Redesigning a minibinder against a carboxymuconolactone decarboxylase family protein

The target was a carboxymuconolactone decarboxylase family protein from Alphaproteobacteria.

Target sequence: MARLPYLDQKDLSPENQDLLERPINLNRVLVNSPNCRRAGLHLAHFIRYESRLDARIKELAIMAVGYITRAPYEWSHHVILAKDFGVSDEDIAELINFLEGRAHKLDELAELAAIAAREMTLELAMSDATFNALHQRLNKEEMVDLTVTIAHYNAMVRVLATLQVDIEDNYLPGLDKFPLPA

Starting minibinder: MSESVEELLKKAEEAKKQARENPSAGSPREVEKVYKALKKYNDENGGVLKEVVESLYWLPALYAI

All structures here were computed, and every verdict on binding is a prediction drawn from the modelled interface, not a measurement.

The first step made two changes to the starting design, S24A and I65V. Binder Ser24, in a loop, hydrogen-bonded to target Asn170 and lay against Tyr171, while the C-terminal Ile65 touched target Leu26, Tyr73, His77 and His78. By the model, the result was more likely to bind, and it became the incumbent, the design to beat. Ala24 still rested on Asn170 and Tyr171 without the hydrogen bond. Val65 met Tyr73, Glu74 and His77 and kept a backbone bond to His78. Smaller side chains may have fitted more easily, but neither change could be credited alone.

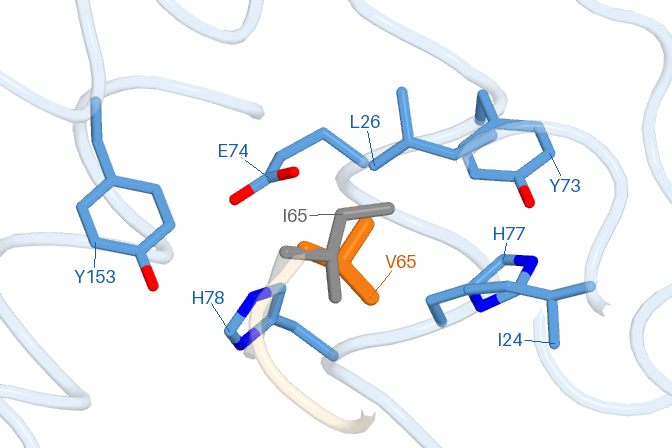
I65V, with the old side chain in gray, the new one in orange, and target residues including Tyr73, His77 and His78 in blue. Throughout, dashed lines are the polar contacts of just the one model drawn; only those that persist from model to model count as bonds in the text.

Next, A19N altered an alanine in the binder's first helix that leaned on target Arg22. The model judged this variant less likely to bind. Asn19 gained a hydrogen bond to Arg22, but the backbone bond between binder Arg20 and target Glu21 disappeared. The larger side chain probably disturbed the close approach of the two backbones.

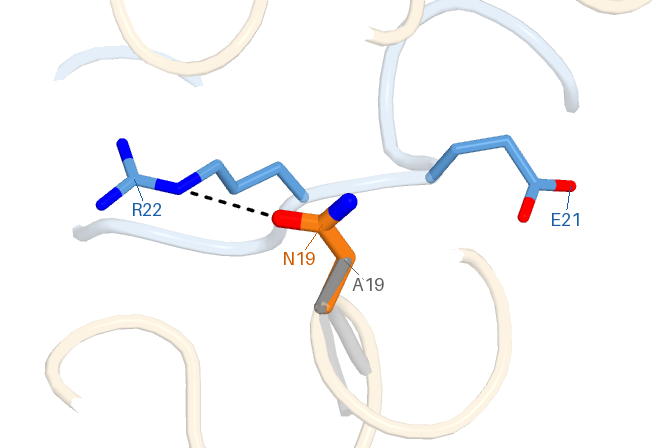
A19N beside target Glu21 and Arg22.

W58R and V65D came together. Binder Trp58, in the third helix, covered target Arg38, Leu41 and His42, and Val65 sat by Tyr73, Glu74 and His77. The predicted likelihood of binding stayed about the same, so the incumbent stood. Arg58 traded the tryptophan's packing for a salt bridge to target Asp18, while Asp65 paired with target Arg22 and hydrogen-bonded to His77. The new polar contacts may have offset the lost packing.

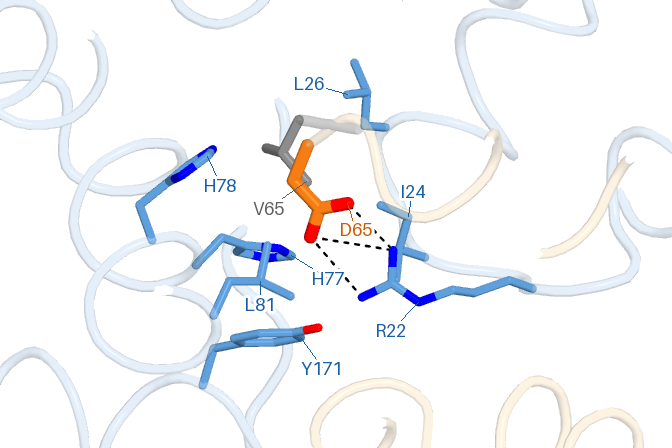
V65D among target Arg22, Ile24, His77, His78 and Leu81.

S27K replaced a binder loop serine that hydrogen-bonded to target Asp84. This left the design about as likely to bind, by the model, and was not kept. Despite its opposite charge, Lys27 only grazed Asp84. The serine's bond was apparently dispensable.

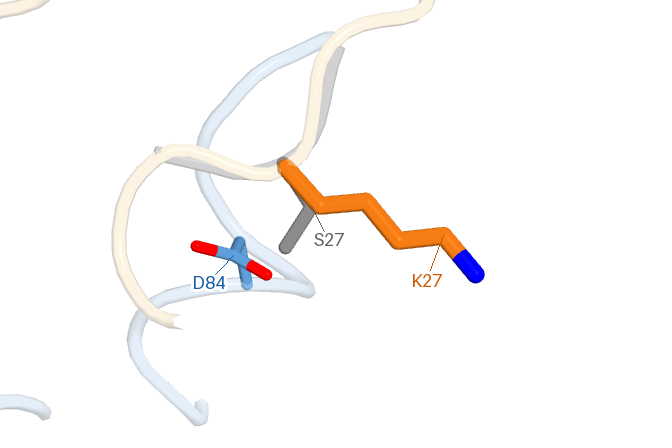
S27K near target Asp84.

The following step combined P28M and E32V in the binder's second helix. Pro28 nestled against target Leu81, Asp84 and Phe85, and Glu32 hydrogen-bonded to target His45 and touched Tyr49. In the model, binding became far less likely. Both new side chains touched Tyr49, but the other contacts were gone, and the binder shifted, losing backbone bonds to target Glu21 and Arg22. The rigid proline may have helped seat the binder, though the valine could share the blame.

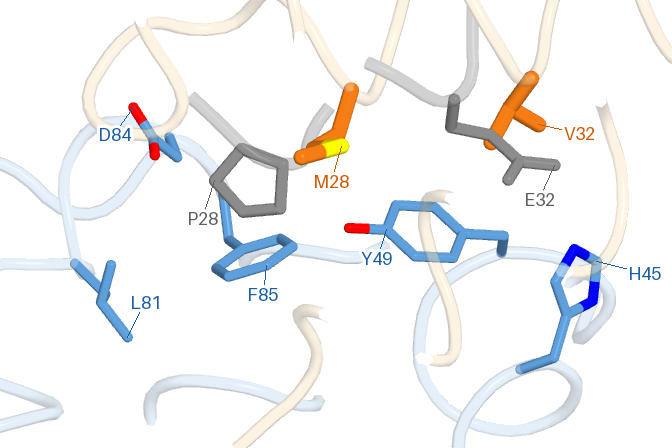
P28M and E32V with target His45, Tyr49, Leu81, Asp84 and Phe85.

L62I exchanged one isomer for another in the third helix. Binder Leu62 reached target Leu19, Arg22 and Leu41, and its backbone bonded to Arg22 and Asn27. The isoleucine version was less likely to bind, according to the model. Of those partners, Ile62 kept only Arg22. Isoleucine branches closer to the backbone, which probably left it the wrong shape to reach the two target leucines.

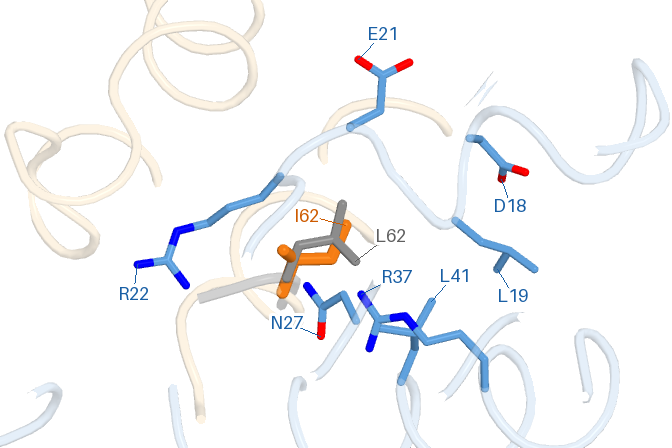
L62I amid target Leu19, Arg22, Asn27 and Leu41.

A19W returned to the binder alanine resting on target Arg22. The model rated the design far less likely to bind. It found no reliable placement for the binder, so there were no new contacts to read. Together with the asparagine result, this suggested that position 19 had little room to spare.

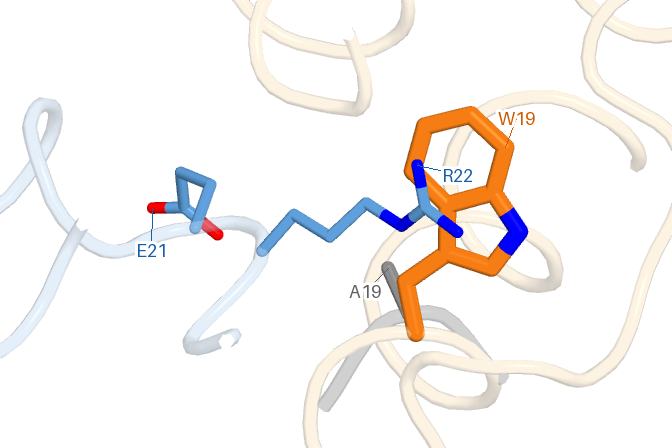
A19W with target Glu21 and Arg22.

In the next step, A24N changed the binder loop alanine lying on target Asn170 and Tyr171. Binding was predicted to be less likely. Asn24 hydrogen-bonded to the backbone of Asn170 but left Tyr171, and neighboring binder Pro23 lost touch with target Ile24. A small side chain seemed to serve this loop better than an extra hydrogen bond.

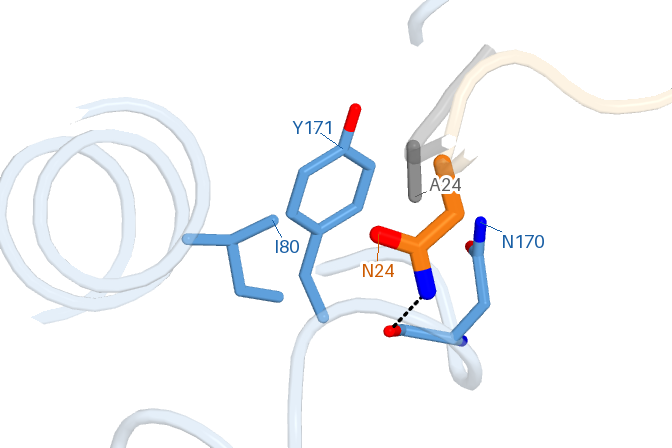
A24N near target Ile80, Asn170 and Tyr171.

E32Y then changed the second-helix glutamate that bonded to target His45 and touched Tyr49. By the model, this design was far more likely to bind, and it took over as incumbent. Tyr32 lay against target His45, Tyr49 and Glu50 and hydrogen-bonded to Glu50, while binder Tyr57 picked up contacts with target His42 and His45. The ring probably covered this partly aromatic surface better, and its hydroxyl offered Glu50 a partner where a negative charge could have repelled it.

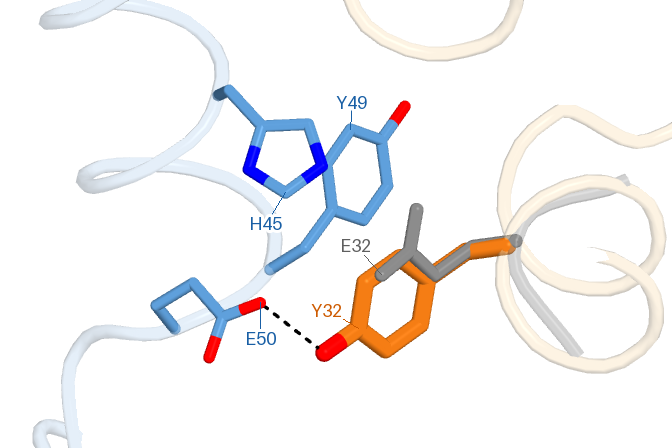
E32Y with target His45, Tyr49 and Glu50.

R29L was paired with Y63F. Binder Arg29, in the second helix, packed and hydrogen-bonded against target Asp84, and Tyr63, in the third, rested on target Arg22. The pair made binding far less likely in the model. Leu29 kept only a backbone bond to Asp84, and Phe63 still rested on Arg22. The loss of arginine's contacts or of tyrosine's hydroxyl could have mattered, but the contacts did not readily explain so large a drop.

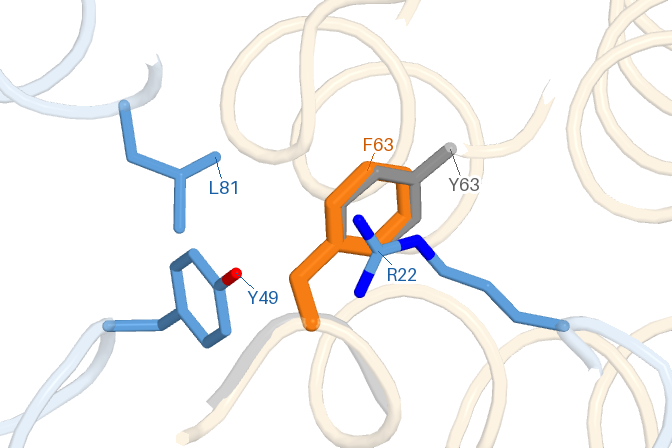
Y63F with target Arg22, Tyr49 and Leu81.

A25G and P60A followed. Binder Ala25, in a loop, had no lasting contact with the target, whereas Pro60, in the third helix, touched target Tyr49 and bonded to it through the backbone. The model found the variant more likely to bind, making it the new incumbent. Gly25 also stayed clear of the target, and Ala60 preserved the proline's contacts. Elsewhere, binder Pro28 reached Tyr49 and Ala64 reached target Ala44. Alanine suits a helix better than proline and may have let this segment settle, though this step alone could not separate the changes.

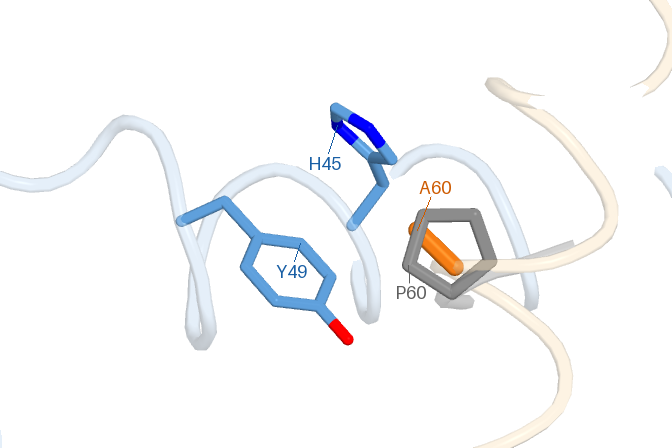
P60A beside target His45 and Tyr49.

S27T and R29M concerned binder Ser27, hydrogen-bonded to target Asp84, and Arg29, which now lay on Asp84 and Phe85. The modelled chance of binding was essentially unchanged, and the incumbent remained. Thr27 scarcely met Asp84, while Met29 kept the packing and a backbone bond to Asp84 and also touched target Tyr49. Neither the serine's bond nor the arginine's charge seemed essential.

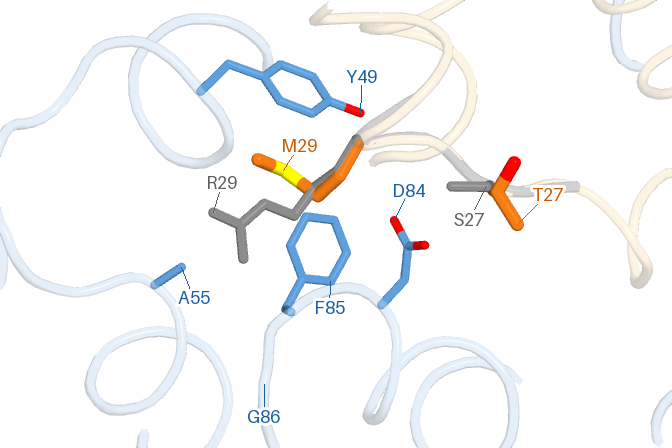
R29M and S27T near target Tyr49, Asp84 and Phe85.

R29Q changed the same binder arginine by itself, again at target Asp84 and Phe85. The design was neither more nor less likely to bind, by the model, and was set aside. Gln29 reproduced both the packing and the backbone bond, suggesting again that a positive charge was unnecessary here.

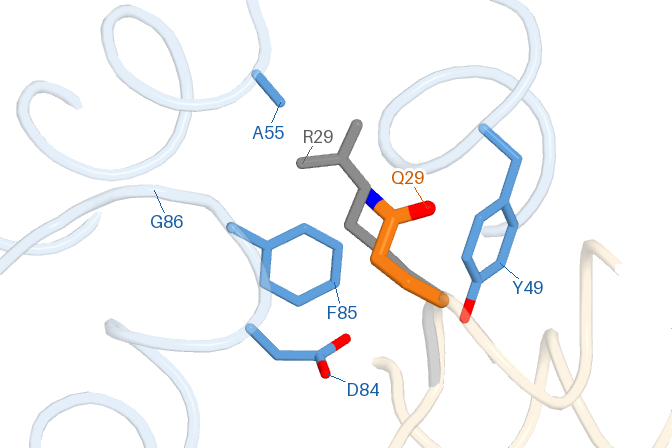
R29Q near target Tyr49, Asp84 and Phe85.

G25A restored alanine at the binder loop position that had no stable target partner. The model saw binding as about equally likely, so the incumbent kept its glycine. Ala25 made no lasting contact either. This reversal was informative because it left P60A on its own, pointing to that change as the source of the earlier gain.

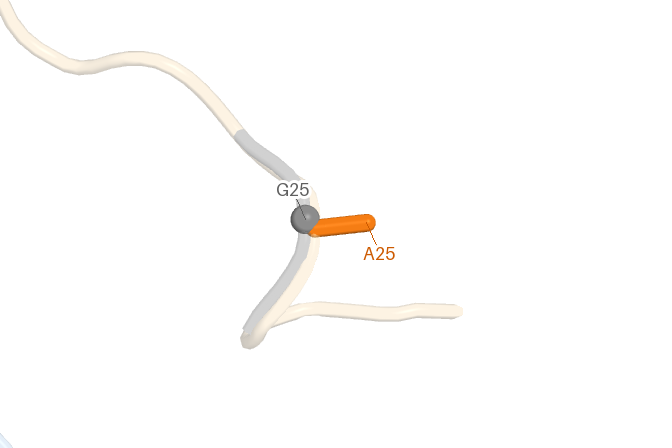
G25A, with no target residue close enough to be drawn.

A60Y altered the third-helix alanine that touched target Tyr49 and bonded to it through the backbone. The resulting design was far less likely to bind, by the model. Tyr60 kept those contacts and added target His45, but binder Tyr32 lost its packing against His45 and Glu50. The two binder tyrosines probably competed for the same surface, so a new contact came at the expense of a valuable one.

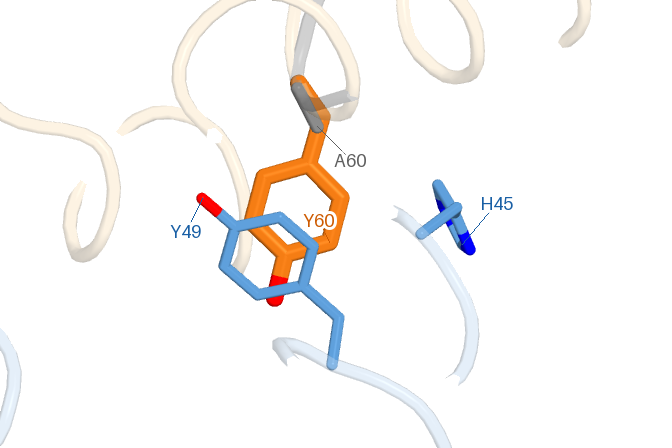
A60Y beside target His45 and Tyr49.

Another step joined Y57Q with V65S. Binder Tyr57, in the third helix, hydrogen-bonded to target His42 and lay on His42 and His45. Val65 touched target Tyr73 and His77, with a backbone bond to His78. The predicted likelihood of binding fell steeply. Gln57 kept only His45, and Ser65 merely brushed its surroundings. Both sites lost contact, so either could have been responsible. Polarity alone at position 65 was a doubtful explanation, since aspartate had been tolerated there alongside W58R.

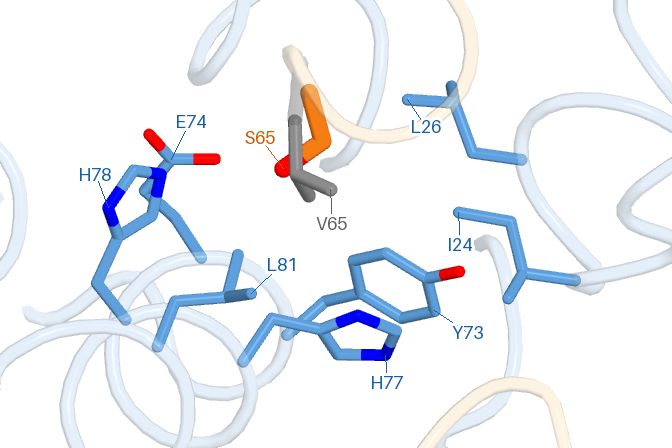
V65S among target Tyr73, Glu74, His77 and His78.

R29W put a large ring in place of the binder arginine lying on target Asp84 and Phe85. By the model, the likelihood of binding held about level, and the incumbent stayed. Trp29 packed against target Tyr49 instead and kept the backbone bond to Asp84. With methionine, glutamine and tryptophan all tolerated, suspicion for the earlier R29L and Y63F loss leaned toward Y63F, although leucine was never tested alone.

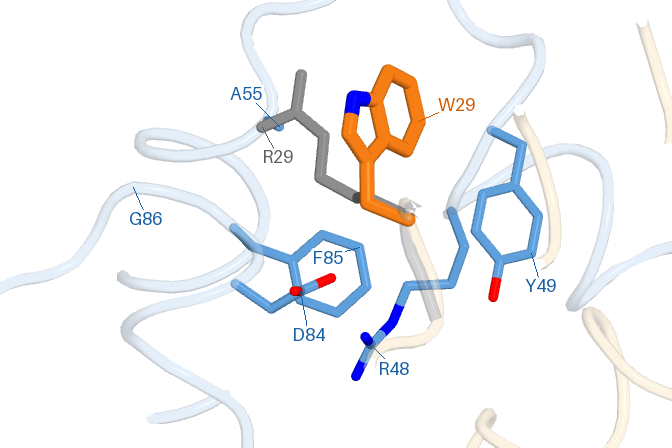
R29W near target Arg48, Tyr49, Asp84 and Phe85.

A24E and P28K introduced two charges. Binder Ala24 touched target Tyr171, and Pro28 sat against target Tyr49, Leu81, Asp84 and Phe85. The model made this variant far less likely to bind. Glu24 still touched Tyr171, and Lys28 kept Leu81 and formed a salt bridge with Asp84, but it left Tyr49 and Phe85. Backbone bonds to target Glu21 and Arg22 also vanished, as they had when Pro28 was replaced before. That repetition hinted at a positioning role for the proline, though a larger residue at position 24 had also been costly.

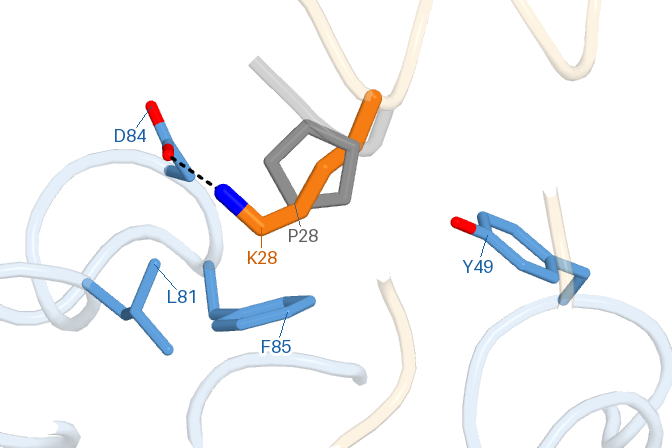
P28K with target Tyr49, Leu81, Asp84 and Phe85.

The best design overall was the incumbent carrying S24A, A25G, E32Y, P60A and I65V. By the model, it was far more likely to bind than the starting design, and its interface was predicted with confidence.

Final sequence: MSESVEELLKKAEEAKKQARENPAGGSPREVYKVYKALKKYNDENGGVLKEVVESLYWLAALYAV

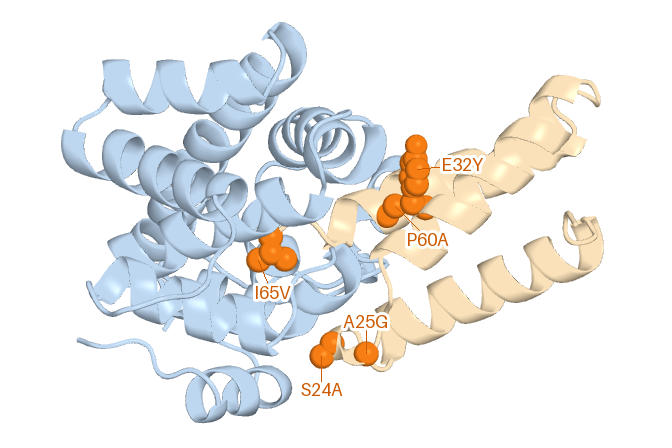
The whole final complex, with the target in pale blue, the binder in pale orange and the side chains that differ from the start as orange spheres.

For this target, the predictions favored tyrosine at binder position 32, covering target His45 and Tyr49 and bonding to Glu50, with a small alanine at 60 leaving it room. They favored leucine at 62 to reach target Leu19 and Leu41, and alanine at 19 and 24, where the binder approached target Arg22 and Tyr171. Evidence from paired changes, which was less certain, supported keeping binder Pro28 against target Leu81 and Phe85, Tyr57 against His42 and His45, Tyr63 against Arg22, and Val65 against Tyr73 and His77. Binder positions 25, 27 and 29 accepted alternatives without predicted benefit, as did 58 and 65 when given charged residues together.

The predictions argued against bulk at binder positions 19, 24 and 60, against a branch close to the backbone at 62, and against giving up close packing or the backbone bonds to target Glu21 and Arg22 for the sake of a new side-chain hydrogen bond or salt bridge.